# Mutating a nanobody against RimP

The starting design was a nanobody modelled against ribosome maturation factor RimP from Bacteroidales, touching it with all three CDR loops and several framework residues.

Target sequence: MINREDMKKCAEQVLAGTGRLFLVDIEISKDNNIDITIESDKDSVTIDDCIWLSGVIGERFDRDMEDYELTVGSAGLDSPFKVPGQYAKAVGSMVEVKLKGGKKITGKLLQADEDGITLDYERLESAEGKKRKIRTEVTEKFGFETVNSVKYHISFE

Starting nanobody: QVQLQESGGGLVQAGGSLRLSCAASGRTSSIYVYGWFRQAPGKEREFVAAILTVSDSKYDADSVKGRFAISRDNAKNTVYLQMNSLKPEDTAVYYCAAEARSPSEDEPGDPAYWGQGTQVTVSS

All structures and binding outcomes here were computed from modelled interfaces, not measured. Numbering is sequential along each chain, not by an antibody scheme.

Binder residues V33, F37, A97, E99, A112 and W114 surrounded target F156. Binder Y32 lay against target M94 and H153, while CDR2 reached target L77, G92 and Y152. Each round mutated the parent, the best design so far.

## Round 1: Y59->V and D110->Q

In CDR2, Y59 hydrogen-bonded to target E39 and rested on target G76 and L77. In CDR3, D110 grazed target M94, T106 and H153. In this binder, the mutations greatly reduced predicted binding and were dropped. No reliable pose emerged, and neither mutation could be blamed alone.

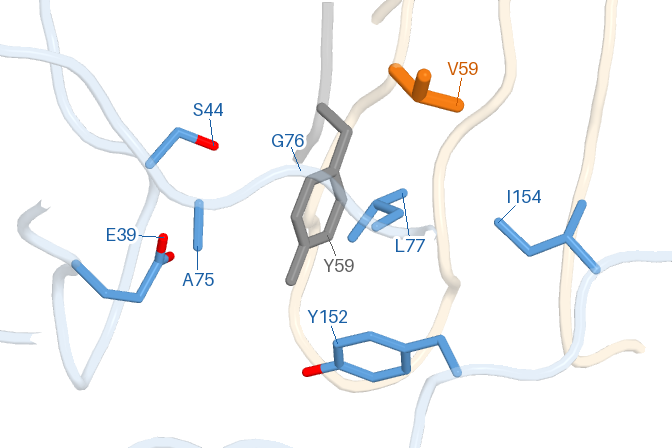
Y59->V near target E39, G76 and L77, with the old side chain gray, the new one orange and target residues blue. The close-ups each come from a single predicted structure, whose polar contacts are dashed; some don't hold up in repeat predictions, and the text doesn't count them.

## Round 2: E99->T

E99 in CDR3 lay along target I154, S155 and F156, hydrogen-bonding to the last two. Following E99->T, the binder was predicted to bind about as tightly as the parent, which was retained. T99 kept a bond to the target S155 backbone, suggesting that a short polar side chain sufficed.

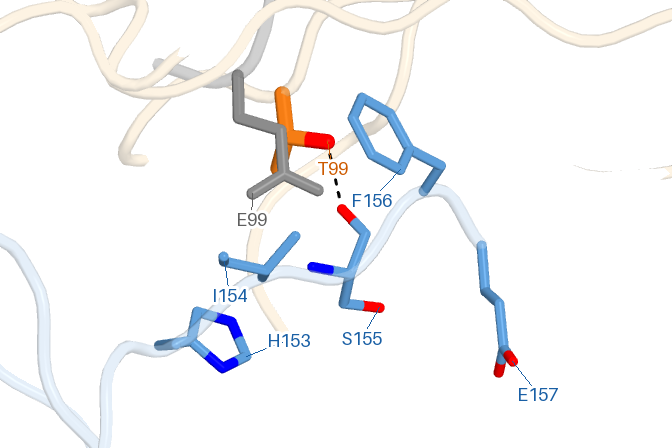
E99->T beside target I154, S155 and F156.

## Round 3: Y59->L, A97->Y and E99->K

Y59 touched target E39, G76 and L77, while A97 and E99 in CDR3 both met target F156. Compared with the parent, this variant showed a large loss of predicted affinity and was dropped. It could not be placed reliably. Tyrosine may have crowded target F156, though no mutation was isolated.

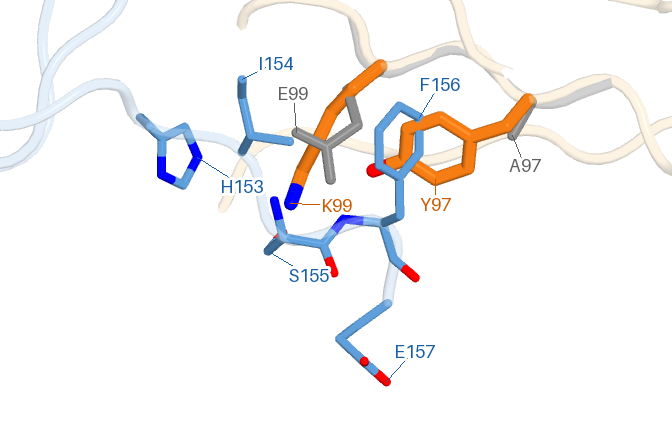
E99->K and A97->Y laid onto the parent's pose, near target S155 and F156.

## Round 4: Y34->W

Y34 in CDR1 only brushed target F156. With Y34->W, predicted affinity stayed about where it was, and the parent stood. Tryptophan made similarly marginal contact, so the larger ring apparently added little.

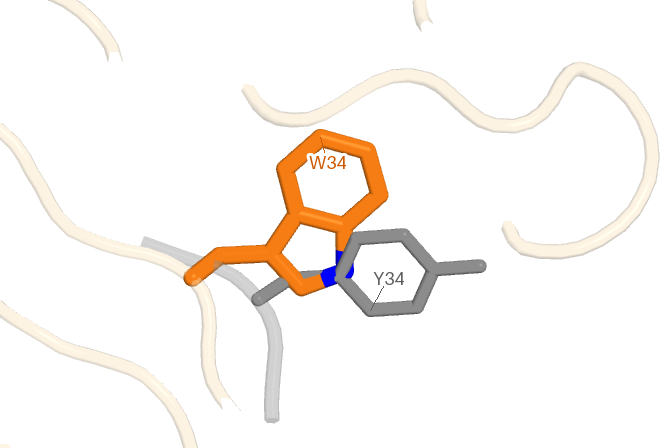
Y34->W, with no target residue close enough to draw.

## Round 5: S102->D and G109->F

In CDR3, S102 had no consistent partner and G109 grazed target R135. In this binder, the pair sharply reduced predicted binding and was discarded. No dependable pose was available to explain why, although replacing a flexible glycine can distort a loop.

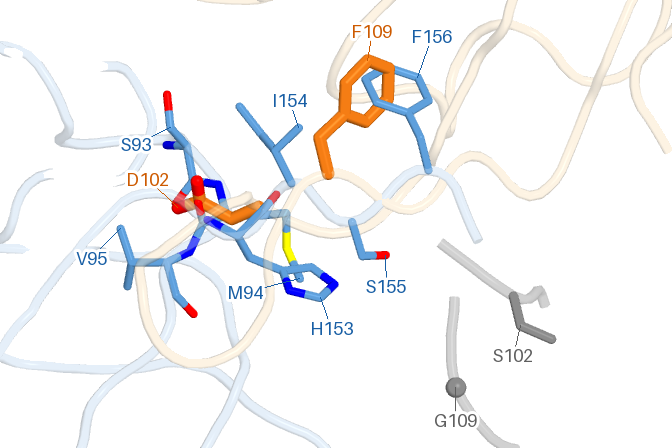
S102->D and G109->F laid onto the parent's pose, with target M94, H153 and F156.

## Round 6: D106->N

D106 in CDR3 made no lasting target contact. Following D106->N, the binder was expected to bind about as tightly as the parent, which remained in place. N106 also found no partner, so the charge seemed dispensable in this design.

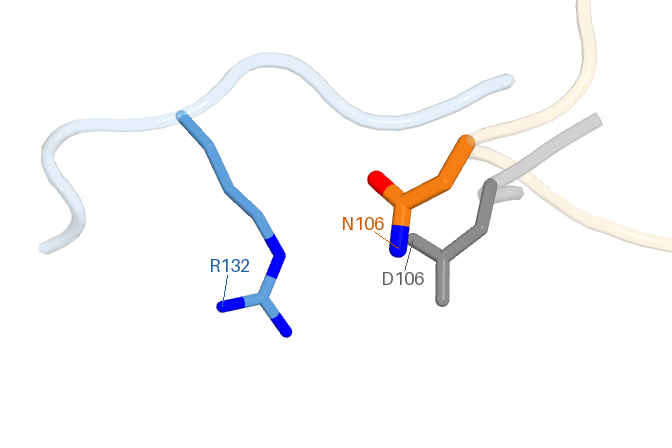
D106->N near target R132.

## Round 7: V54->A

V54 in CDR2 sat against target G92. Compared with the parent, the binder carrying V54->A showed a gain in predicted affinity and became the new parent. A54 kept the same partner, so contacts did not explain the gain. A methyl group may simply fit better against glycine's exposed backbone.

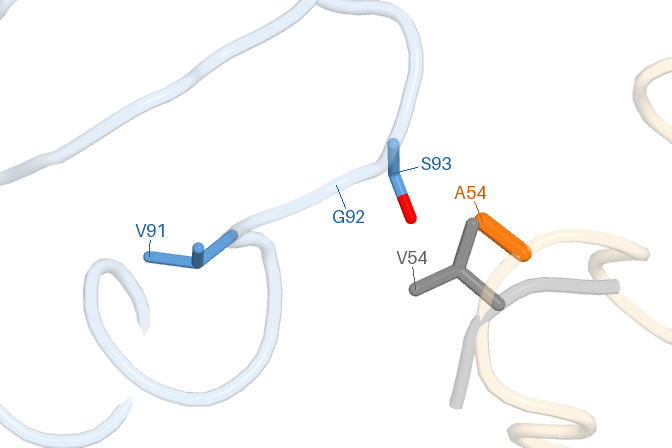
V54->A beside target V91, G92 and S93.

## Round 8: S57->L

S57 in CDR2 lightly touched target K42 and K89. With S57->L, predicted affinity fell, and the mutation was dropped. Leucine pressed against target K89, while binder Y59 lost its bond to target E39 and binder K65 left target I47. The extra bulk may have shifted the loop.

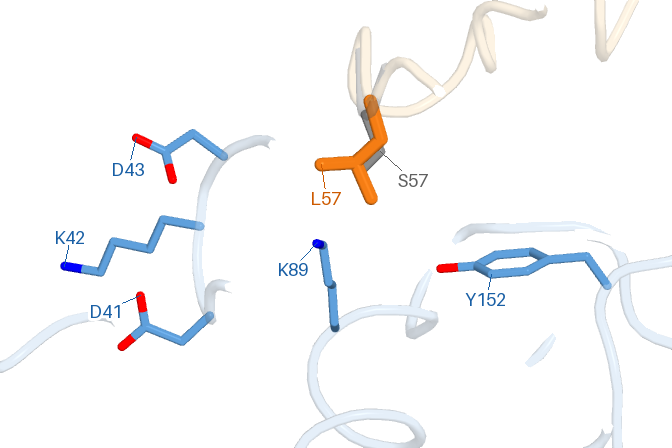
S57->L near target K42, K89 and Y152.

## Round 9: S57->N, A98->I and E99->I

S57 skimmed target K42 and K89. In CDR3, A98 grazed target F156 and E99 hydrogen-bonded to target S155 and F156. In this binder, the mutations greatly reduced predicted binding and were rejected. N57 leaned on target K89, I98 remained peripheral, and CDR3 lost contacts with target R135. I99 preserved packing but lost the hydrogen bonds, a plausible part of the cost.

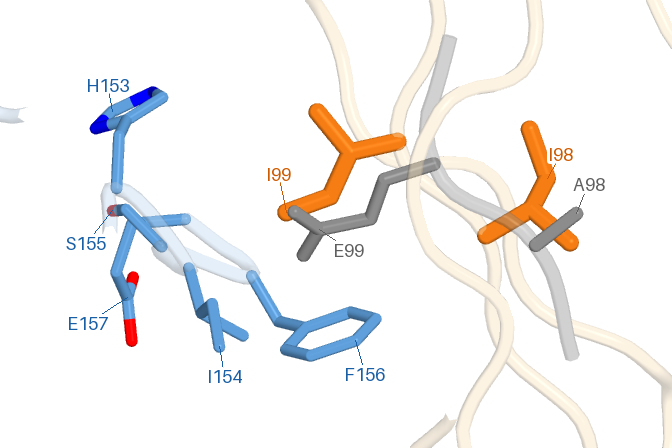
E99->I and A98->I near target I154, S155 and F156.

## Round 10: S55->N and E99->T

S55 in CDR2 scarcely reached target K89 and S93, while E99 lay along target I154 to F156. Following these mutations, the binder was predicted to bind more tightly and became the parent.

N55 hydrogen-bonded to target Y152 and the target K89 backbone, and T99 held the target S155 backbone. Binder R101 gained a salt bridge to target D120, although binder Y32 and Y59 lost hydrogen bonds. Since E99->T alone had been neutral in an earlier parent, asparagine's longer polar reach probably supplied the gain.

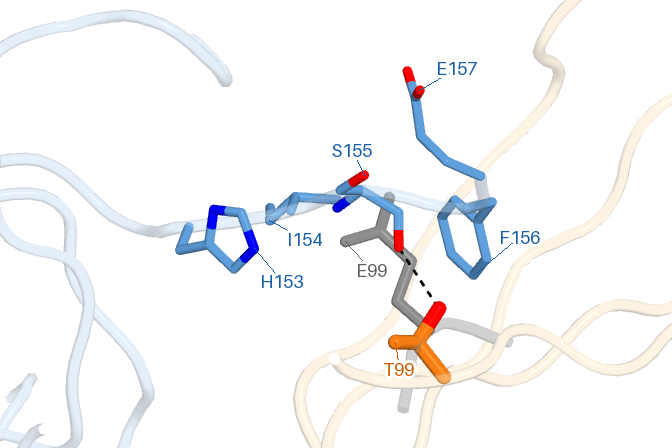
E99->T alongside target H153 to E157.

## Round 11: Y32->S, Y34->L and S57->F

In CDR1, Y32 rested on target M94 and H153, and Y34 brushed target F156. S57 grazed target S44, K89 and Y152. Compared with the parent, the variant showed a large loss of computed affinity and was set aside. S32 kept only faint contact with target M94, L34 stayed marginal, and F57 met target L77, K89 and Y152. Both lost packing at 32 and added bulk at 57 may have contributed.

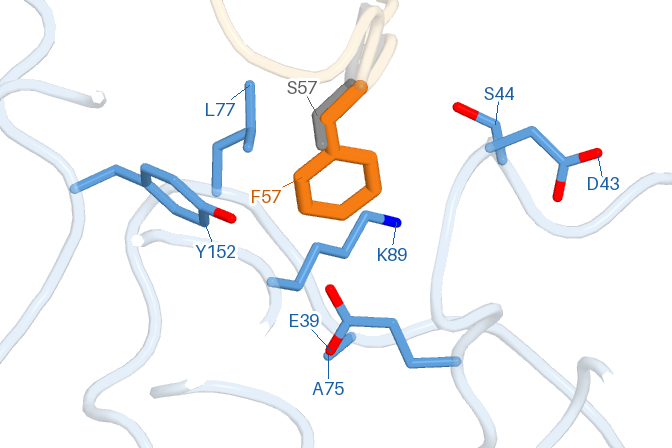
S57->F among target L77, K89 and Y152.

## Round 12: Y32->I, S102->N and E105->P

Y32 covered target M94 and H153. In CDR3, S102 skimmed target E122, and E105 skimmed target I134 and R135. With these mutations, predicted affinity fell steeply, and the parent was kept. N102 grazed target R135 and P105 bonded to it through the backbone. However, I32 missed target H153 and binder R101 lost its salt bridge, losses that may have outweighed the gains.

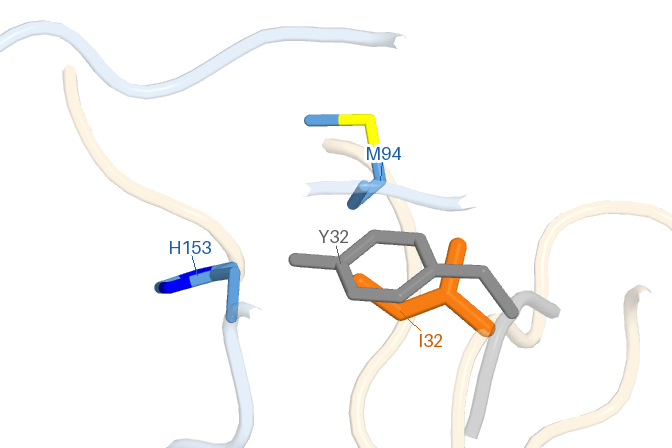
Y32->I beside target M94 and H153.

## Round 13: A97->M and E105->W

A97 sat against target F156, while E105 lightly touched target I134 and R135. In this binder, the pair strongly reduced predicted binding and was dropped. W105 stayed peripheral, M97 only grazed target S155 and F156, and binder V33 and A112 lost their packing against that ring. Methionine was probably too long for the pocket.

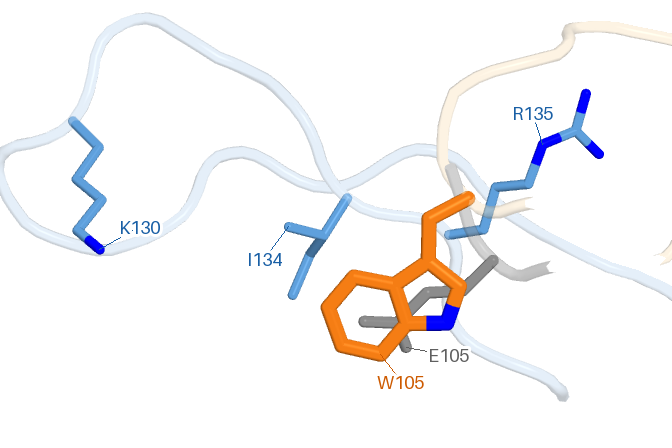
E105->W near target K130, I134 and R135.

## Round 14: K58->T, Y59->L and A112->V

In CDR2, K58 brushed target S44, and Y59 contacted target G76, L77, Y152 and I154. A112 in CDR3 met target F156 and E157. Following these mutations, the binder was predicted to bind more tightly and became the parent.

Binder L52 and S57 joined L59 around target L77, which T58 grazed. V112 kept alanine's partners, while binder W114 left target F156. Closer enclosure of the hydrophobic target L77 may have helped, but no single mutation could be credited.

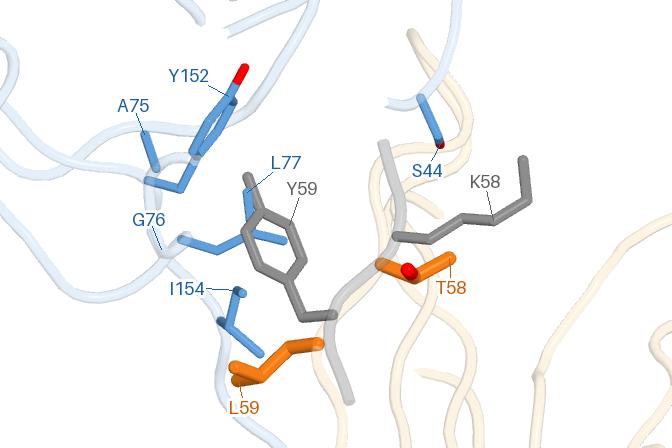
Y59->L and K58->T near target S44, G76 and L77.

## Round 15: S104->D

S104 in CDR3 made glancing contact with target R135. Compared with the parent, the variant showed essentially no change in predicted affinity and was not adopted. D104 formed no salt bridge, apparently remaining too loosely engaged to exploit the opposite charge.

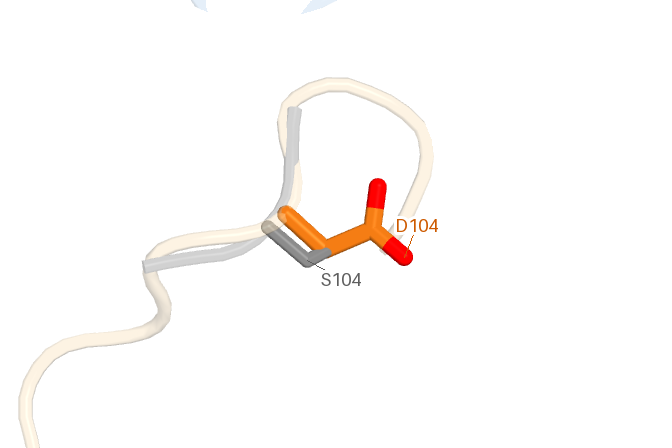
S104->D, with no target residue near enough to draw.

## Round 16: P108->L

P108 in CDR3 just reached target R135. With P108->L, modelled affinity stayed roughly level, and the parent stood. Leucine settled against target L124, perhaps too exposed a contact to matter.

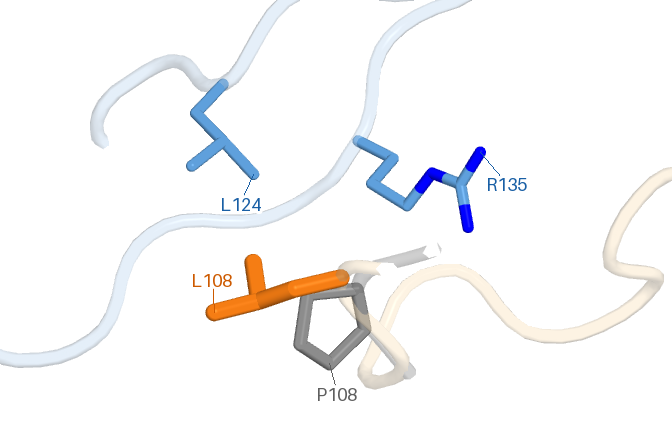
P108->L near target L124 and R135.

## Round 17: A97->T

A97 lined the pocket for target F156. In this binder, A97->T did not appreciably alter predicted binding and was not kept. T97 preserved the contact, suggesting room for a modestly larger side chain.

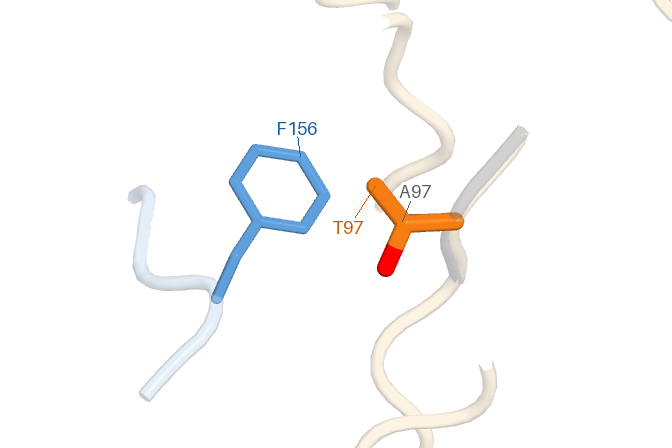
A97->T beside target F156.

## The resulting design

The best design came from round 14 and carried V54->A, S55->N, K58->T, Y59->L, E99->T and A112->V. Its interface was confidently modelled, and its predicted binding was far better than the starting design's.

Final nanobody: QVQLQESGGGLVQAGGSLRLSCAASGRTSSIYVYGWFRQAPGKEREFVAAILTANDSTLDADSVKGRFAISRDNAKNTVYLQMNSLKPEDTAVYYCAATARSPSEDEPGDPVYWGQGTQVTVSS

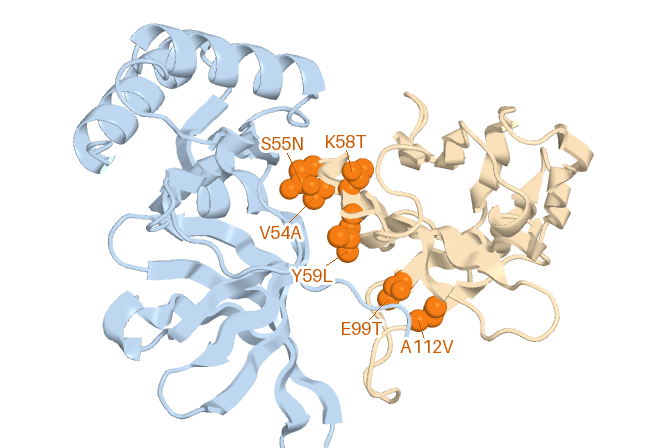
The final complex, with the target pale blue, the binder pale orange and side chains that differ from the start as orange spheres.

## What RimP wants from a binder

The predictions favored a hydrophobic pocket for target F156, built from binder V33, F37, A50, V112 and a small residue at 97, alanine or threonine. Beside it, they favored glutamate or threonine at binder position 99, bonding to the target S155 backbone. The best design also kept binder Y32 against target M94 and H153, and binder R101 paired with target D120.

In CDR2, the predictions favored alanine at 54 against target G92, probably asparagine at 55 for hydrogen bonds to target K89 and Y152, and binder L52, S57 and L59 around target L77.

They argued against enlarging binder S57. Less certainly, because these mutations came in groups, they disfavored bulk at binder positions 97 and 109, isoleucine or lysine at 99, and loss of the ring at 32. Single mutations at binder positions 34, 104, 106 and 108 left predicted affinity about the same.